A minibinder for a fungal diphosphoinositol-polyphosphate diphosphatase

The surface covered by the binder was a patch of loops and short stretches of helix on a diphosphoinositol-polyphosphate diphosphatase from Fungi incertae sedis. The binder was a helical miniprotein of 66 residues. Nothing was tested at the bench; all structures and binding outcomes here were computed.

Target sequence: MEEKERSSCPASTGTDSPVTNVAEPEGHSHTLVPQPLGSATTVTNMELAVTPGTPLVNEPDTSTTNEESAPGATERSLHDPVVIPPSNFAMVAPFVYRSSFPSKKHFPFLKKIGIKSIITLSLEPYPPQNLQFLQDHHITLFRFCMPGNKEPFVDIPKKTICAALAVVLDKRNHPILIHCNKGKHRTGCVVGCLRRLQNWSHTAIFNEYRAYSHPKSRNLDQQFIELFDVSTVWPLVDPLYLPDWPTLL

Starting binder: MSEEAERILAEVDSDYDGNYSMALSYYYDELDDMMESGEATDEDFEEMDFILLELRQRVRRKAAAQ

Predicted complex (target, then binder):
């Protein structure tokens, strides 16, 4: 269970405005049962280059220098200012994105892709300038604080994962960004469980998890994803607002 | 070295707006990545140790000022 003292995580309270805490599930059970197949195709359906702006999949956990991160160290055209995505950034599904913690230098990018909501999985509260940016741009913050990856093992909170997924599966929150510190492990658990809802093969799911958690994949995360009971999510989802993705269980 | 560490610490002030606890958490994760990758030099670890020490001191100083 969570051993941490509360001091390190003020516990996803809605103290920040316009922050929204845990989403309330209003959908009723049994929703649309997506097609049983299609994981591989579903993957490609999100592969489309980052929808708005120039996607930059951050080096998968690069140990490389980050200073000149934008591959366009120079600006391509005189009319296009260079904007920098957060590390480990990628499109998960149409209008659903993942990344590391977005700091002030990434705000122009968040504006460019039109982020409407953010799910943060980090324990630490947002810095004041981040909260101000969210308020200025009417971005809703959902906090699902998850303990960092302690070694040897951390108990991954199933209910928190389900609540985060319910927020992702509500198209009223899109475009939405999911992040933790580095966008690797906690983010990878949420995305991996989403892929289970999309009926991806385990091989595809784990390949994606490892790609974004390099250099350190964690067996407990993969086991959690593999054993996750997808049926527990659907009662939390309002079928009226499910995204219009090609396949969704 | 020391020059690189100072540059990183200046960026922390810009990126985290005084939330040194969050920066500290981020850079502990960075240390884990360095250890796992096996590509960091002793100098890289010394720089990271300096950064982490300074961030811990900033957390303490900020807490004391409140």

In the starting model, the end of binder helix 1 and the following loop lay against target F101, S103 and the stretch from P125 to Q129. Binder helix 2 ran from target E124 past N181, K182 and K184 to P215 and K216. Each step mutated the baseline, meaning the best design up to that point.

Step 1. With S21P/D29E, the binder likely ranked above the starting design. In helix 2, binder D29 had hydrogen-bonded to target N181 and rested against K182. The pose shifted, and E29 kept both contacts, packed against N181 and added a salt bridge to target R186. P21, like the serine before it, only grazed target E124. Glutamate's extra methylene plausibly brought the charge within reach of the arginine, though proline may also have helped by stiffening the start of the helix. Both mutations entered the baseline.

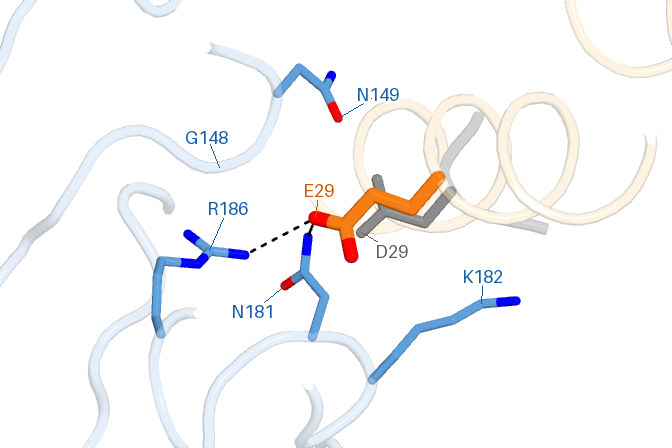
D29E beside target N181, K182 and R186, with the old side chain gray, the new one orange and target residues blue. In every panel, a dashed line is a polar contact in that particular model; the text goes by what most predictions agree on, which may be fewer bonds.

Step 2. Judged against the baseline, the P21L/E36K variant's predicted hold on the target was far looser. No reliable pose emerged. Binder P21 had been marginal to the interface, whereas E36, farther along helix 2, had lain against target P215 and K216. A lysine there would face another lysine, so repulsion was a reasonable suspect, although the loss of the proline could not be excluded.

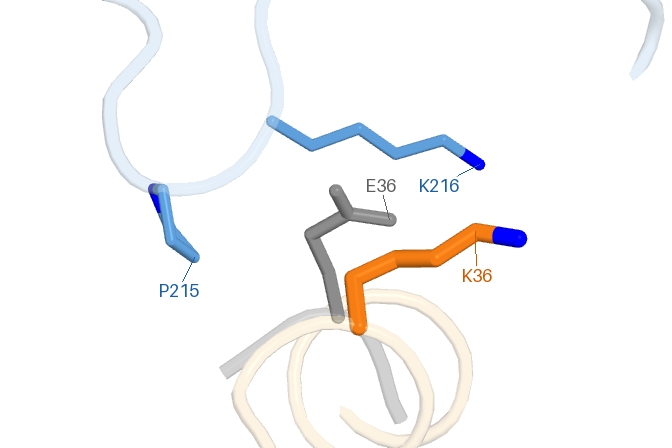
E36K overlaid on the earlier pose, with target P215 and K216.

Step 3. For D33N/A63L versus the baseline, the prediction was much weaker binding. The variant could not be placed with confidence. Binder D33, in helix 2, had formed salt bridges to target K182 and K184 and touched P215, while A63 in helix 3 had no lasting contact. Asparagine keeps roughly the shape of aspartate but lacks its charge, which probably mattered between two lysines.

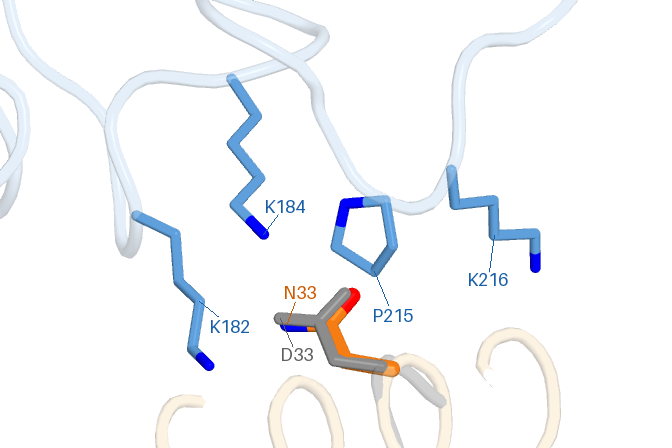
D33N overlaid on the earlier pose, with target K182, K184, P215 and K216.

Step 4. When Y16Q/D32I was set against the baseline, its modelled binding was far inferior. The complex had no dependable geometry. Binder Y16 in helix 1 had packed against target F101, and D32 in helix 2 had paired with target K216. The variant gave up an aromatic contact and a salt bridge at once, and either loss might have been responsible.

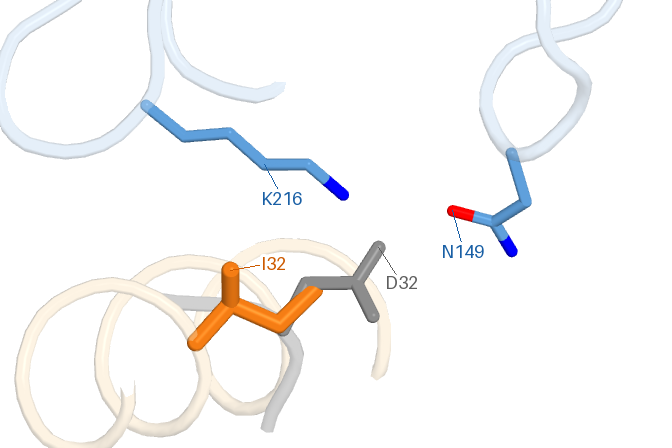
D32I overlaid on the earlier pose, with target N149 and K216.

Step 5. With D33N/A63G, the binder likely fell far below the baseline. Again there was no convincing pose. Glycine can destabilize a helix, but two very different replacements for binder A63 had now given the same result alongside N33. The simplest inference was that the charge of D33, facing target K182 and K184, was needed, though D33N was never tried alone.

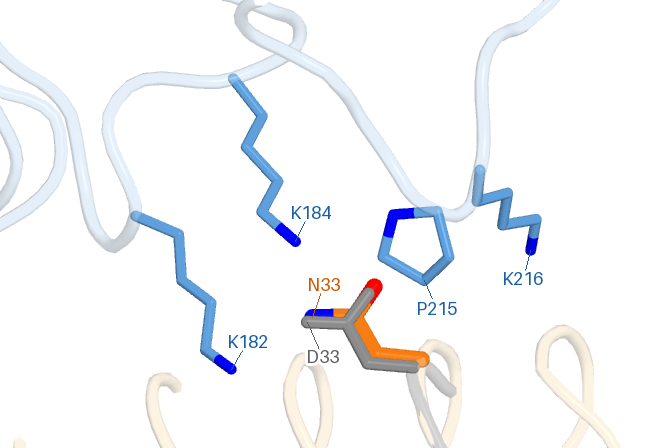
D33N overlaid on the earlier pose, near target K182, K184 and P215.

Step 6. The E29R/E36Q variant's predicted grip was much looser than the baseline's. Its position on the target was unresolved. Arginine at binder position 29 would put a positive charge beside target K182 and R186, where glutamate had supplied a negative one. Q36 also removed the acid next to target K216, so both mutations plausibly made helix 2 a poorer match for this basic surface.

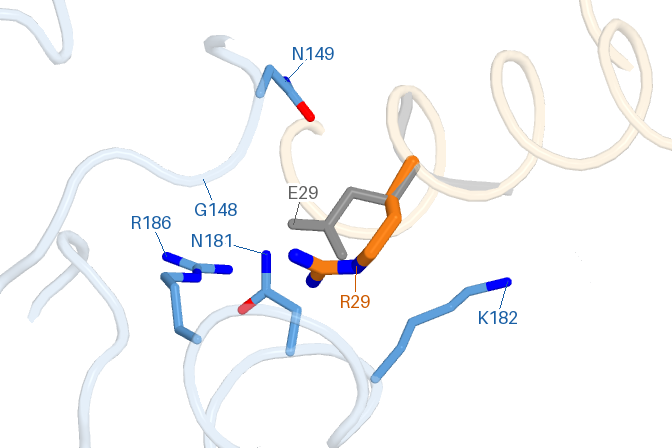
E29R overlaid on the earlier pose, with target N181, K182 and R186.

Step 7. Y16W/M22L was predicted to bind more tightly than the baseline. Binder Y16 had packed against target F101; in the shifted pose, W16 lay against S103. L22 in helix 2 kept methionine's contacts with target F101, E124 and P127. Nearby, binder D15 lost its hydrogen bond to S103 but gained a backbone-to-backbone bond with target K104 and packing against K105. Binder D17 moved from target P128 to P127, which binder N19 no longer touched. The larger ring and the less flexible leucine may have seated this end better, but their contributions could not be separated. Both were carried forward.

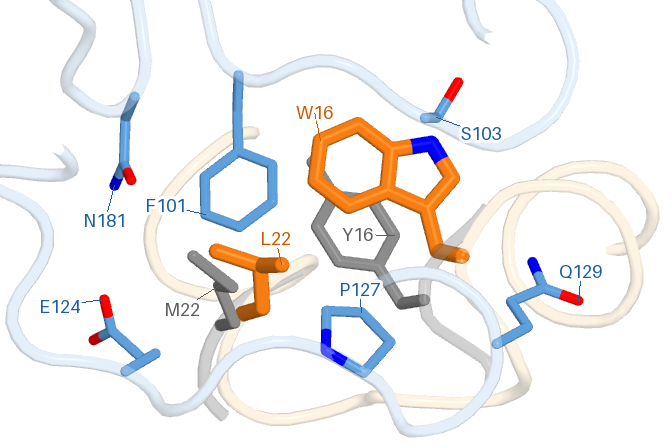
Y16W/M22L with target F101, S103, E124 and P127, the old binder overlaid on the new pose.

Step 8. Set against this baseline, Y26R/Y28F was far inferior in computed binding. Binder Y26 in helix 2 had packed against target N181 and K182, but R26 touched only N181. Position 28 had no persistent contact with either side chain. As the pose moved, binder S14 and D17 lost their hydrogen bonds to target Q129, and D17 left P127. New salt bridges, from binder D15 to target K105 and from D33 and E36 to target R218, evidently did not compensate. An aromatic ring probably suited the flank of K182 better than another positive charge.

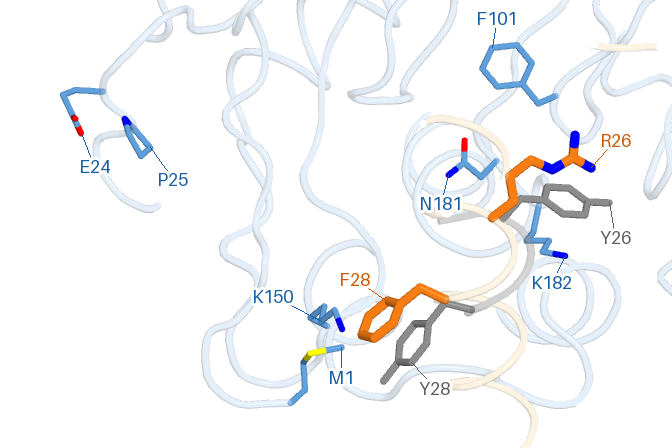
Y26R/Y28F with target F101, K150, N181 and K182.

Step 9. With D32T/S37E, the binder likely ranked below the baseline. In this background, binder D32 only brushed target K216, as did T32, and position 37 of helix 2 packed against target P215 as either serine or glutamate. The pose shifted, but the contacts did not explain the decline.

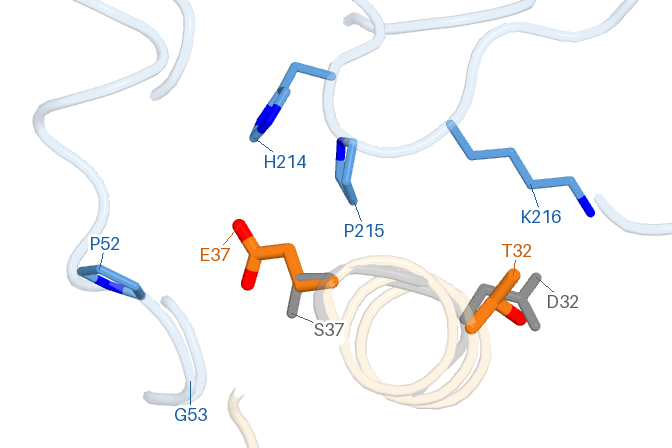
D32T/S37E with target H214, P215 and K216, the old binder overlaid on the new pose.

Step 10. The S25A/V59L variant's predicted hold was about as firm as the baseline's. Binder S25 in helix 2 had hydrogen-bonded to target N181, whereas A25 packed against target E124. With a shift in pose, binder N19 regained target P127, and position 59 in helix 3 still made no regular contact. The serine's hydrogen bond seemed dispensable, perhaps offset by the new packing. The baseline stayed unchanged.

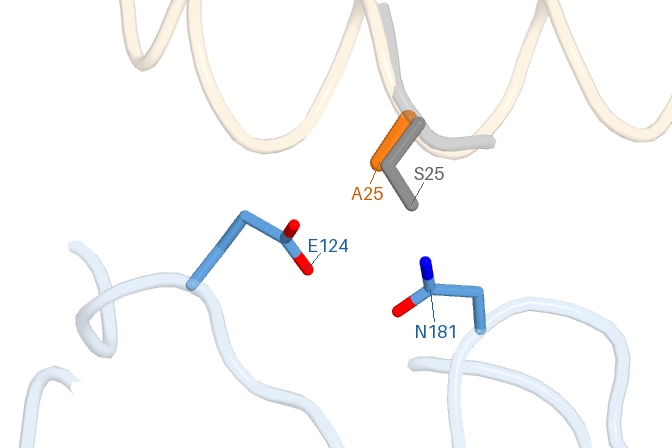
S25A with target E124 and N181.

Step 11. For D17G/N19A versus the baseline, the prediction was tighter binding. Both positions lay in the binder loop between helices 1 and 2. D17 had packed against target P127 and Q129 and hydrogen-bonded to the Q129 backbone; G17 scarcely reached Q129. A19 exchanged asparagine's hydrogen bond to the target P125 backbone for packing against P127. Glycine may have eased the turn as the pose adjusted, and a methyl group suits a proline ring, but the contacts alone did not account for the gain. This pair joined the baseline.

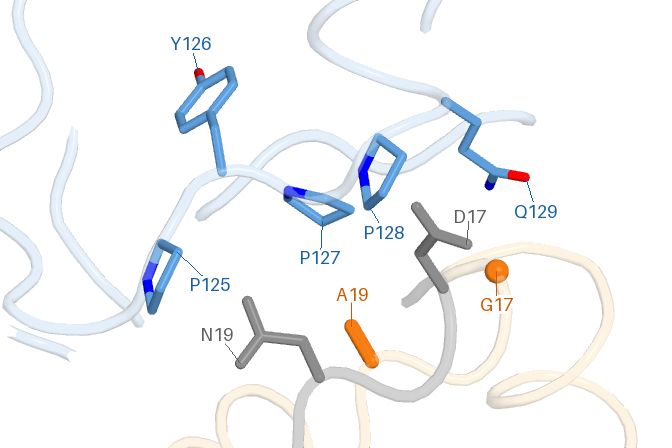
D17G/N19A with target P125, P127, P128 and Q129.

Step 12. When Y26N/E29D was compared with that baseline, its modelled binding was far inferior. No trustworthy pose was found. The mutations removed the binder ring that had rested on target N181 and K182 and shortened the acid that had reached target R186. The starting design had held a pose with D29, which cast suspicion on Y26N, although the two losses may have compounded each other.

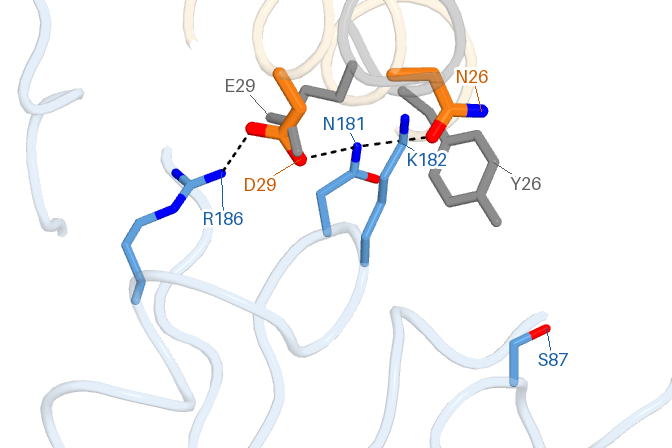
Y26N/E29D with target S87, N181, K182 and R186.

Step 13. With E29S/Q66M, the binder likely ranked far below the baseline. In a shifted pose, binder S29 still touched target K182, but the contacts with N181 and the salt bridge to R186 were gone. Position 66, at the binder's C-terminus, had no stable contact before or after. The loss of glutamate's reach and charge was therefore the more probable cause.

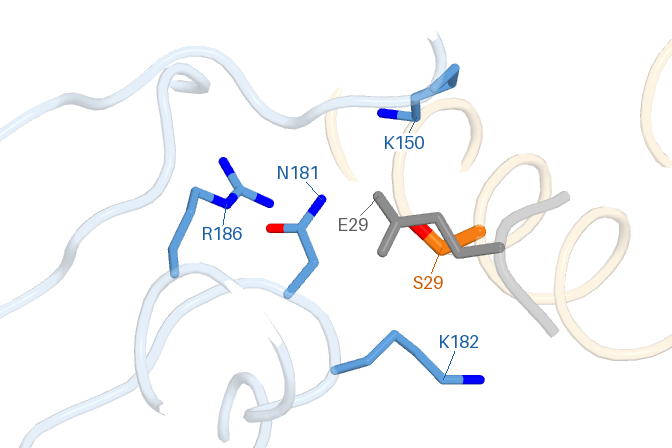
E29S with target K150, N181, K182 and R186.

Step 14. Judged against the baseline, the predicted hold of E29K/E36R was far looser. The variant had no well-defined placement. Two binder acids had become bases, one facing target K182 and R186 and the other K216. Repulsion would fit the other charge reversals at these positions, though none was tested singly.

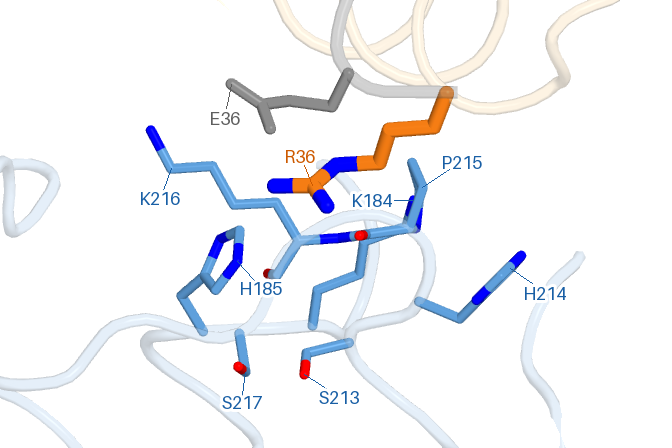
E36R overlaid on the earlier pose, with target K184, P215 and K216.

Step 15. E30G/Q66E was predicted to bind more weakly than the baseline. Binder E30 had formed a salt bridge with target K182, which G30 hardly touched. The pose shifted, and binder D33 lost its own bridge to K182, while E66 made no sustained contact. Glycine probably cost both charge pairing and some stability in helix 2.

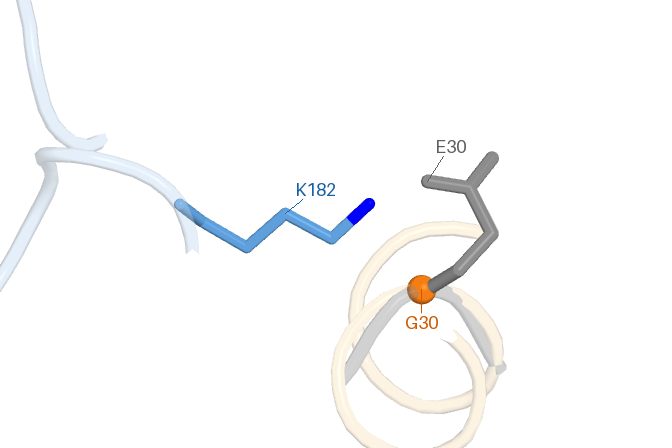
E30G with target K182.

The best design overall came from step 11 and carried Y16W/D17G/N19A/S21P/L22 in place of M22/D29E, that is, the paired mutations of steps 1, 7 and 11. It was predicted to bind far better than the starting design, with a confidently modelled interface.

Final binder: MSEEAERILAEVDSDWGGAYPLALSYYYEELDDMMESGEATDEDFEEMDFILLELRQRVRRKAAAQ

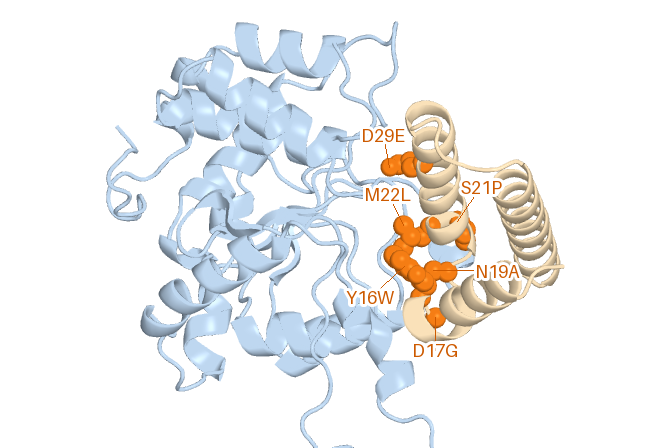
The whole final complex, with the target pale blue, the binder pale orange and side chains that differ from the start as orange spheres.

Above all, the predictions favored an acidic face on binder helix 2: a glutamate at 29, long enough to reach target R186 while bonding to N181, with E30 against K182 and D33 bridging K182 and K184. Binder Y26 supplied a ring against N181 and K182, and E36 lay by P215 and K216. In the final model, binder D32 also paired with target R218, and binder E11 with target K105.

At the other end, the predictions favored nonpolar packing and a loop with small side chains. In the final model, binder W16 lay on target F101 and S103, L22 on F101, E124 and P127, and A19 on P127, with glycine at 17. Binder S14 and D15 added backbone hydrogen bonds to target Q129, and D15 another to K104, while position 25 appeared to accept serine or alanine. Since all mutations came in pairs, these assignments remain inferences, but the models argued against positive charges at binder positions 26, 29 and 36, against neutralizing 29, 30 or 33, and against trading the aromatic rings at 16 and 26 for polar side chains.